Minibinder substitutions against 4-carboxymuconolactone decarboxylase

The target is 4-carboxymuconolactone decarboxylase from Burkholderiales.

Target sequence: MQDQQFHKGLATRREVMSDEFVDRAFAQATPFTMPIQEHISRNAWGDVWQREGLDRKTRSLVTVAMLTALGKQHELKGHVRGALNNGATVSEIQEVLLHAAVYCGIPASVDAFRTAAEVVDAPAT

Starting binder sequence: STEIYSYVLEQMEGRIKRAAARLADAIANGAPGSEIRRAKDRLVDAIESYLKVLKKKLEAEAQ

Predicted starting complex, target first:
Amino acid sequence: MQDQQFHKGLATRREVMSDEFVDRAFAQATPFTMPIQEHISRNAWGDVWQREGLDRKTRSLVTVAMLTALGKQHELKGHVRGALNNGATVSEIQEVLLHAAVYCGIPASVDAFRTAAEVVDAPAT
Amino acid sequence: STEIYSYVLEQMEGRIKRAAARLADAIANGAPGSEIRRAKDRLVDAIESYLKVLKKKLEAEAQ
């Protein structure tokens, strides 16, 4: 049961973010940081992201908004890519960041636009 | 725990196999040199990531 939640979480994390993203996370983990990687995969991806109340695209857009408000640019960059992977459009991401400017502050939104532009403007690999 | 590393390594083996198959297909089909180089780069990245995780598993087992 516990292994199943982790396995489902890891599979969802790969589908939303990418195989490369997940593999890099575990390649960089140390004995000190491994518990947060387990927690992320089990309890975010294997629990909250499994709920039916919001689809994956909507969850990704909500996550983009929250990371914008928190100023977590590294995490934001990954989740902008994840949102695009789950069918969010560039226009929808723009709208989320504009909405955040009103409720979370223009400086936070400007920083988030810079970060998102790195993903949106990158050539496809 | 080392069980997590083992599970992740199994999935990474799948990524390596797919990258190797894509490279073989690109060569067999006479793909442009740039496509073959990208396929090689993806295979190398998959193998390097695998080796890093494998080393962490072995370190954990030595405890």

Every structure and every effect on binding described here comes from computation, and none from experiment.

1. Problem: The starting binder is the first template. What does Y7S, in its first helix, do? Solution: Y7S is predicted to bind far better and becomes the template. Binder Tyr7 lies against target His7 and Leu10, whereas serine touches target Phe6. Binder Val8 now reaches target Phe6 and Leu10, and binder Gln11 hydrogen bonds to the backbone of target His7. The bulky ring probably keeps its neighbors from settling against this target helix.

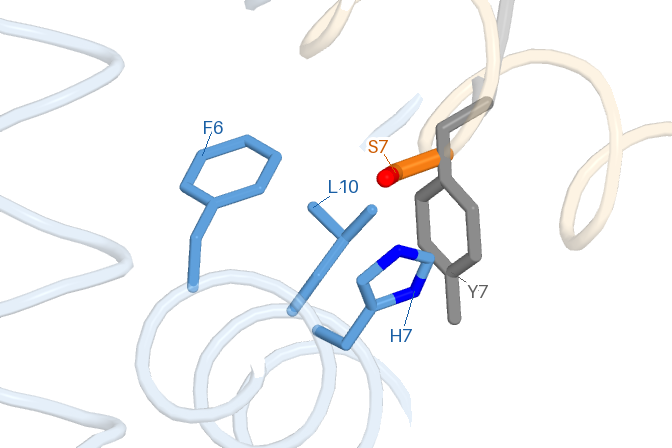
Y7S near target Phe6, His7 and Leu10, with the old side chain gray, the new one orange and target residues blue. Here and below, any dashes link polar atoms that lie close in one sampled model; a bond that most other predictions lack is treated as absent in the text.

2. Problem: How does D45F, in the second helix, compare with the Y7S template? Solution: It gives a predicted loss and is set aside. Binder Asp45 only grazes target Glu20, while phenylalanine rests against target Glu20 and Arg24. However, binder Arg15 loses its packing against Glu20, binder Val53 leaves target Ala27, and binder Arg42 loses a hydrogen bond to the backbone of target Thr125. In this template, the ring may disturb more than it adds.

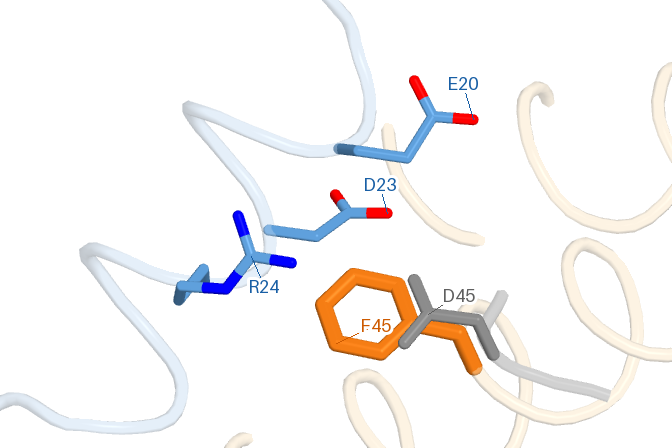
D45F with target Glu20, Asp23 and Arg24.

3. Problem: R18Y trades a charge in the first helix for an aromatic ring. What follows? Solution: The mutant is predicted to bind far worse. Binder Arg18 forms a salt bridge with target Asp19, but tyrosine finds no lasting partner. The hydrogen bond from binder Arg42 to target Thr125 also disappears. Losing the charge pair at this acidic patch is the likely main cost.

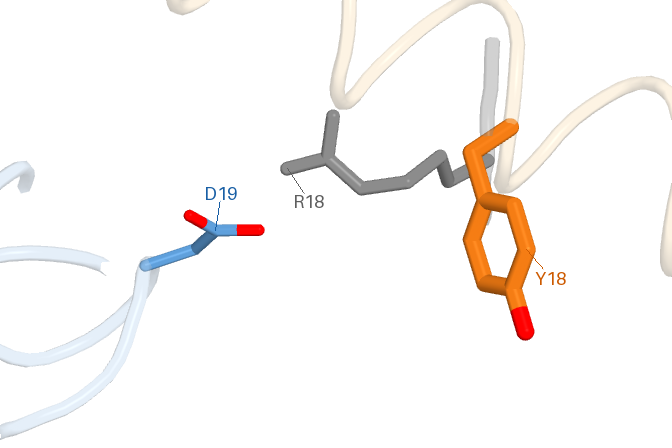
R18Y beside target Asp19.

4. Problem: What is the effect of V53L, which lengthens a hydrophobic side chain in the second helix? Solution: V53L is computed to be strongly unfavorable. Binder Val53 sits against target Phe26 and Ala27, and leucine keeps only Phe26. Binder Lys56 also loses its packing against Ala27, and binder Arg42 its hydrogen bond to target Thr125. The larger side chain may prevent a close fit between the helices.

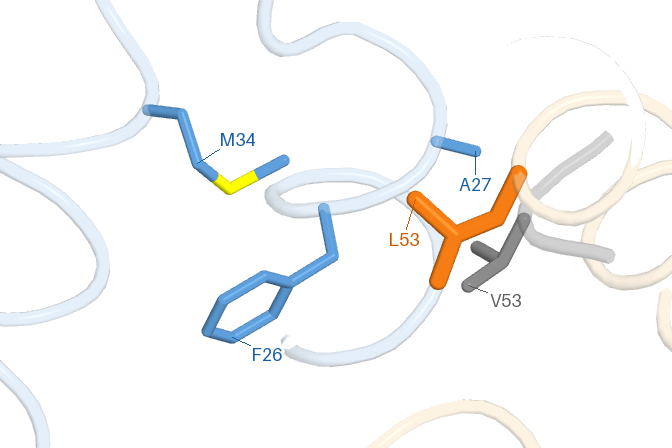
V53L with target Phe26, Ala27 and Met34.

5. Problem: How does the binder fare with V8F in its first helix? Solution: The result is a large predicted loss. In the template, binder Val8 nestles among target Phe6, Leu10 and Phe26. The mutant cannot be placed reliably on the target, so its contacts are unknown. Phenylalanine suits the hydrophobic chemistry of this patch but is plausibly too large for the space.

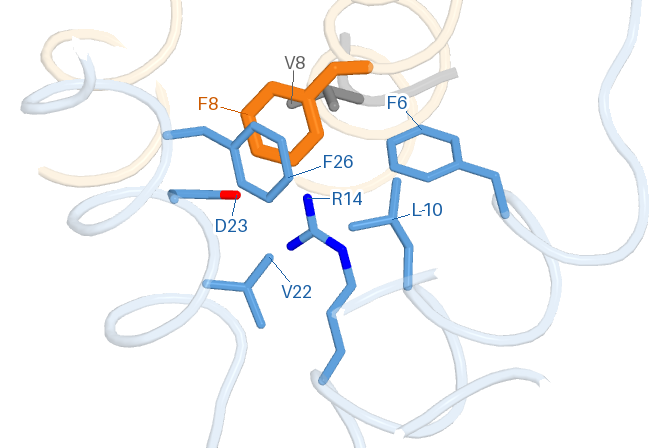
V8F among target Phe6, Leu10, Arg14, Val22, Asp23 and Phe26.

6. Problem: What happens when R15L makes a charged position in the first helix nonpolar? Solution: This mutant is predicted to bind far worse. Binder Arg15 lies along target Asp19 and Glu20 and forms salt bridges with target Glu20 and Asp23. With leucine, the modelled arrangement is too uncertain to interpret. A side chain with no polar group is presumably a poor partner for these carboxylates.

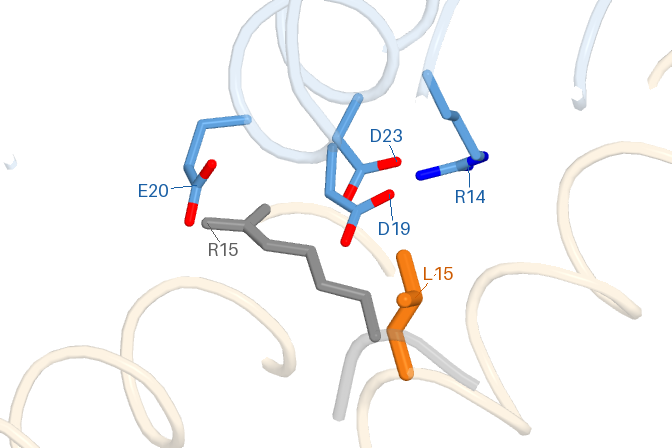
R15L with target Arg14, Asp19, Glu20 and Asp23.

7. Problem: What does K56V do, toward the end of the second helix? Solution: It is computed to be strongly unfavorable. Binder Lys56 rests on target Ala27 and hydrogen bonds to the backbone of target Ala27 and Ala29, where a helix gives way to a loop. Valine only brushes Ala29. Its short, branched side chain probably lacks the reach this position needs.

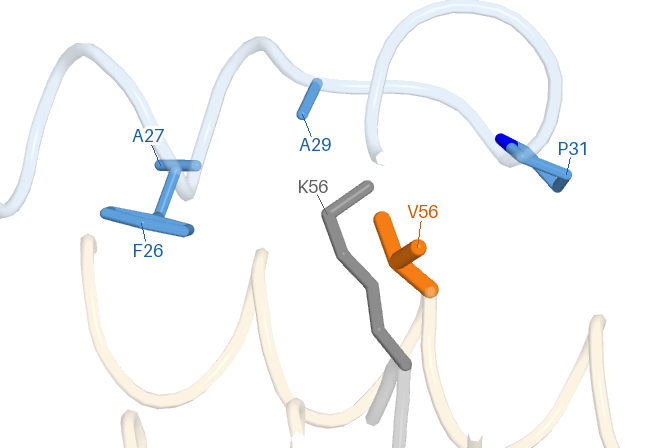
K56V near target Phe26, Ala27, Ala29 and Pro31.

8. Problem: At the same position, how does K56L compare with the template? Solution: Predicted binding is about the same, and lysine stays. Leucine gives up the lysine's hydrogen bonds and makes only glancing contact with target Phe26, Ala29, Pro31 and Met34. Binder Arg42 also loses its bond to target Thr125. Those bonds therefore seem dispensable, perhaps because leucine reaches nonpolar surface that valine cannot.

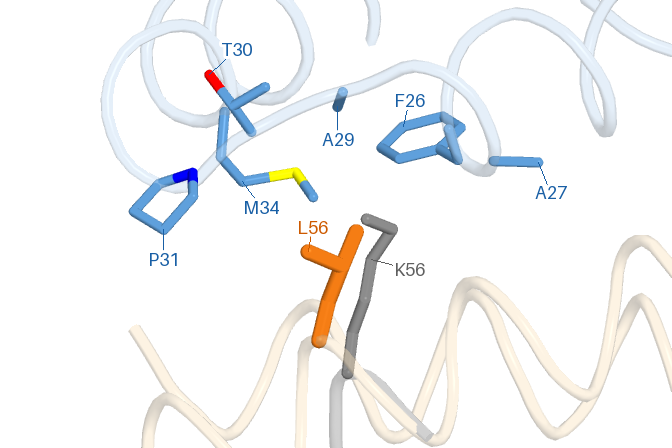
K56L with target Phe26, Ala27, Ala29, Thr30, Pro31 and Met34.

9. Problem: What comes of R15S, a small polar substitution in the first helix? Solution: R15S brings a predicted gain and joins Y7S in the template. The arginine's salt bridges to target Glu20 and Asp23 go, but serine hydrogen bonds to target Arg14 and Asp23 and still touches target Asp19. The gain comes even though binder Arg18 nears the like charge of target Arg14, binder Val53 leaves target Ala27, and binder Arg42 loses its bond to target Thr125. Taken with R15L, this suggests that the site prefers a compact hydrogen bonding group.

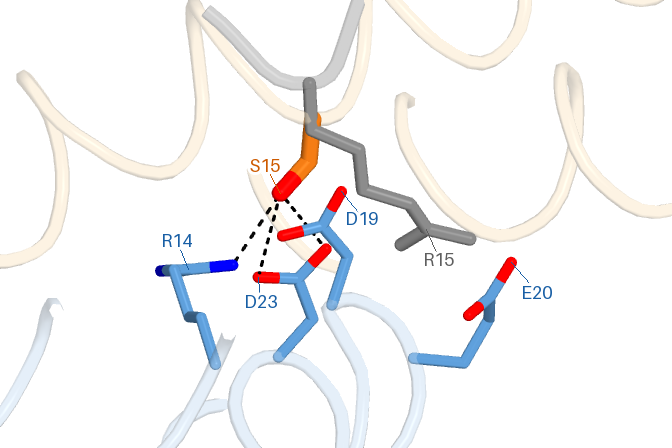
R15S with target Arg14, Asp19, Glu20 and Asp23.

10. Problem: How does D45F fare on the template carrying Y7S and R15S? Solution: Here it is predicted to bind better and is carried forward. Binder Asp45 has no stable target contact, while phenylalanine again lies against target Glu20 and Arg24, now with no contacts lost elsewhere. Only R15S separates this mutant from mutant 2, so the effect depends on binder position 15. The ring and the long arginine may compete for room around Glu20.

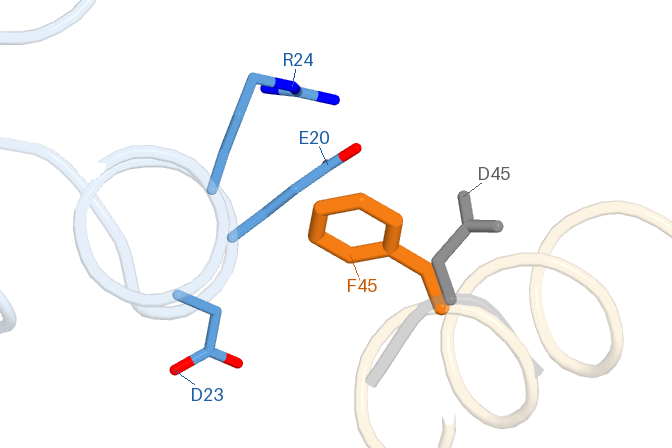
D45F beside target Glu20, Asp23 and Arg24.

11. Problem: The template now holds Y7S, R15S and D45F. What does V8I do? Solution: V8I is computed to be roughly neutral, so valine remains. Isoleucine keeps the valine's contacts with target Phe6 and Phe26, though not with target Leu10. The patch apparently accommodates one more carbon, although V8F suggests that a whole ring is too much.

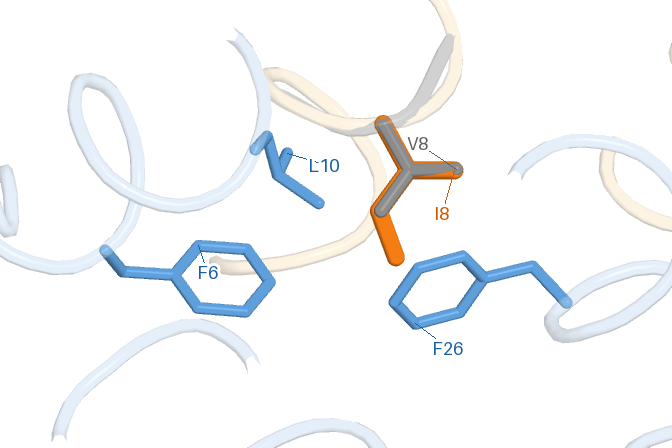
V8I among target Phe6, Leu10 and Phe26.

12. Problem: What is the outcome of M12V, in the middle of the first helix? Solution: It produces a large predicted loss. Both side chains touch target Asp23, so the differences lie elsewhere. Binder Val8 loses target Phe6, and binder Gln11 loses its packing and backbone hydrogen bond with target His7, although binder Ser15 picks up a bond to target Arg14. Replacing flexible methionine with branched valine may shift how the helix sits.

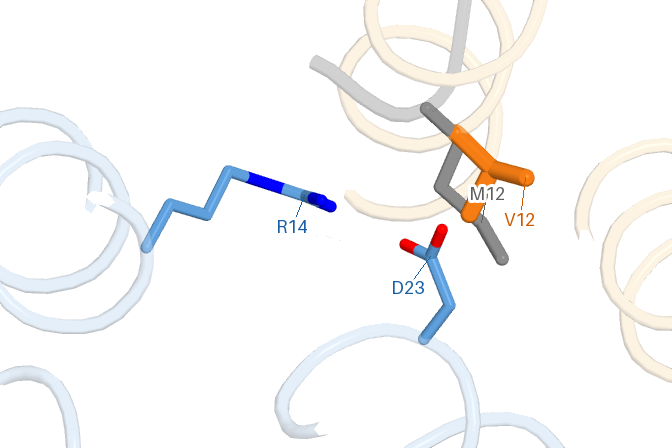
M12V near target Arg14 and Asp23.

13. Problem: How does I4M, near the start of the first helix, compare? Solution: Predicted binding hardly changes, and isoleucine is retained. Either side chain contacts target Phe6, Met34 and Glu38. This surface seems to accept branched and unbranched hydrophobic residues of similar size.

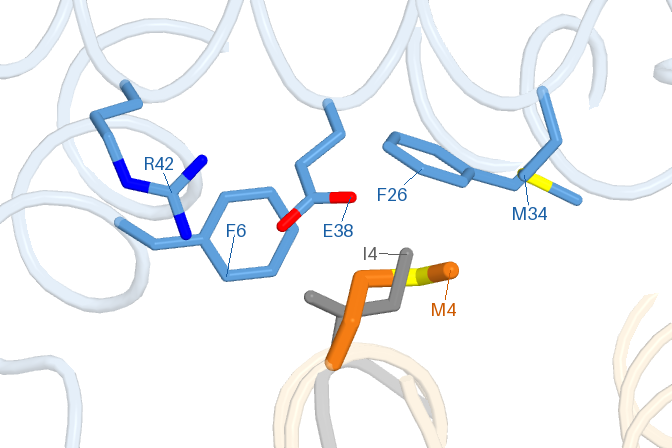
I4M with target Phe6, Phe26, Met34, Glu38 and Arg42.

14. Problem: What does R38H do in the binder's second helix? Solution: The substitution is computed to be about neutral and is not kept. Histidine, like arginine, leans on target Thr125, the loop residue that ends the chain. This peripheral contact does not appear to need arginine's length or full charge.

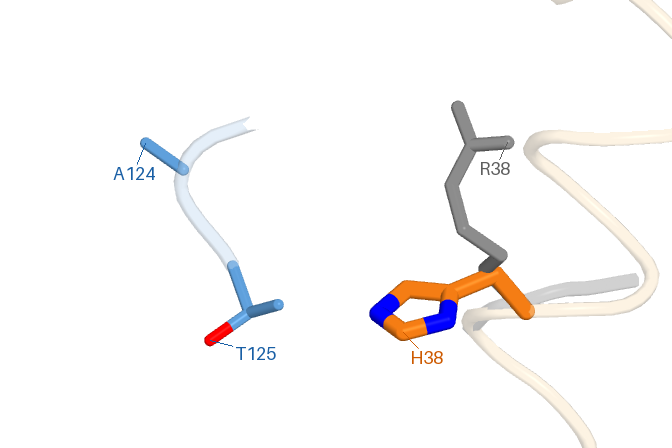
R38H beside target Ala124 and Thr125.

15. Problem: Q11R replaces a neutral amide in the first helix with a positive group. What results? Solution: The mutant is predicted to bind far worse. Binder Gln11 fits against target His7, Leu10, Ala11 and Arg14, hydrogen bonding to Arg14 and to the backbone of His7 and Ala11. Arginine keeps only the His7 bond and the packing with Leu10 and Ala11, and binder Lys56 loses its packing against target Ala27. An amide can both donate and accept hydrogen bonds, whereas arginine's side chain only donates and may repel target Arg14.

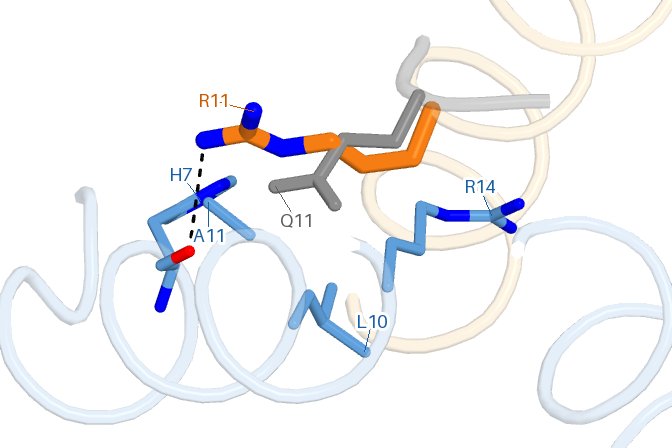
Q11R with target His7, Leu10, Ala11 and Arg14.

16. Problem: What is the effect of E3F, near the binder's amino terminus? Solution: There is no clear predicted change, and the template stands. Binder Glu3 has no persistent partner, while phenylalanine meets target Gln2 and Asp3. Contact with this polar, possibly mobile chain end seems to be worth little.

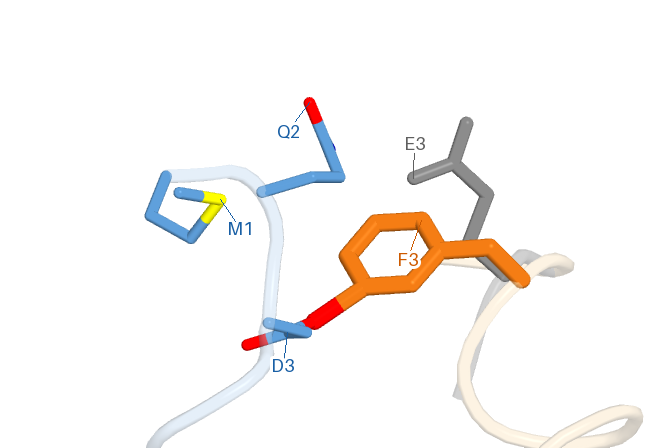
E3F near target Met1, Gln2 and Asp3.

17. Problem: How does E3L fare at the same position? Solution: It is predicted to bind about as well as the template, so glutamate stays. Neither glutamate nor leucine engages the target consistently. Similar results for acidic, aromatic and aliphatic residues suggest that binder position 3 lies outside the core interface.

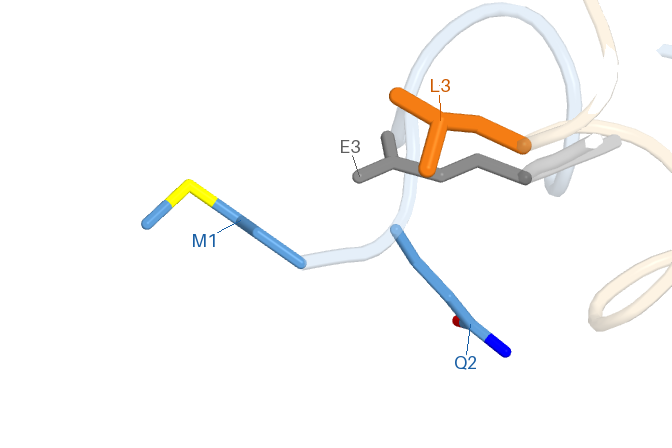
E3L near target Met1 and Gln2.

18. Problem: What happens when R38E reverses a charge in the second helix? Solution: Computed binding is essentially unchanged, and arginine is kept. Glutamate loses the contact with target Thr125, while elsewhere the backbone of binder Ser1 gains a hydrogen bond to target Glu38. Together with R38H, this suggests that charge matters little at binder position 38.

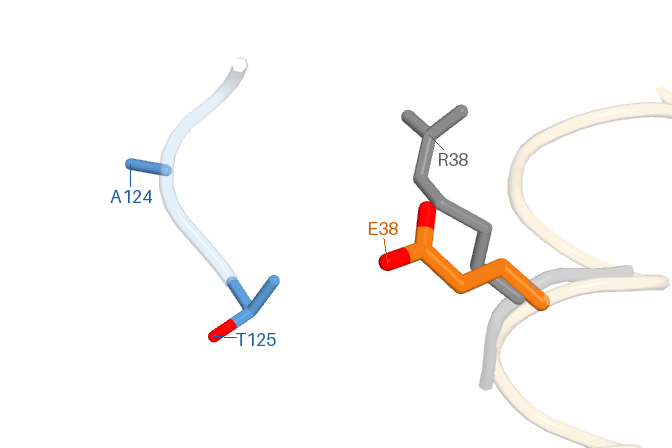
R38E beside target Ala124 and Thr125.

The best design overall is mutant 10, which carries Y7S, R15S and D45F. It is predicted to bind far better than the starting binder, and its interface is modelled with confidence.

Final binder sequence: STEIYSSVLEQMEGSIKRAAARLADAIANGAPGSEIRRAKDRLVFAIESYLKVLKKKLEAEAQ

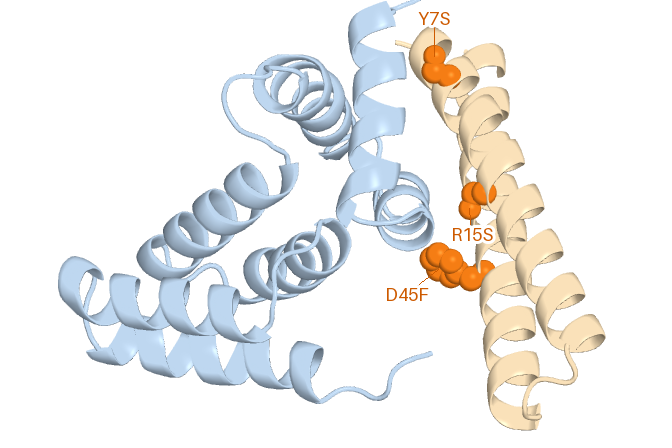
The whole final complex, with the target pale blue, the binder pale orange and the side chains changed by Y7S, R15S and D45F as orange spheres.

The predictions favor a first helix that meets the target's hydrophobic patch with modestly sized side chains. Binder position 4 takes isoleucine or methionine against target Phe6 and Met34, position 8 takes valine or isoleucine against target Phe6 and Phe26, and a small serine at 7 appears to let the helix sit close. Farther along, the preferred contacts are largely polar: binder Gln11 bonds to the target backbone and target Arg14, binder Ser15 to target Asp23, and binder Arg18 pairs with target Asp19. Among them, position 12 favors methionine over valine.

On the binder's second helix, the predictions favor Phe45 against target Glu20 and Arg24, provided binder position 15 is serine rather than arginine. They also favor binder Val53 against target Phe26, and lysine or leucine at 56 reaching toward the loop at target Ala29. Binder positions 3 and 38 tolerate the substitutions tried. The binder residues to avoid, all computed to be unfavorable, are tyrosine at 7 or 18, phenylalanine at 8, arginine at 11, leucine at 15 or 53, and valine at 12 or 56.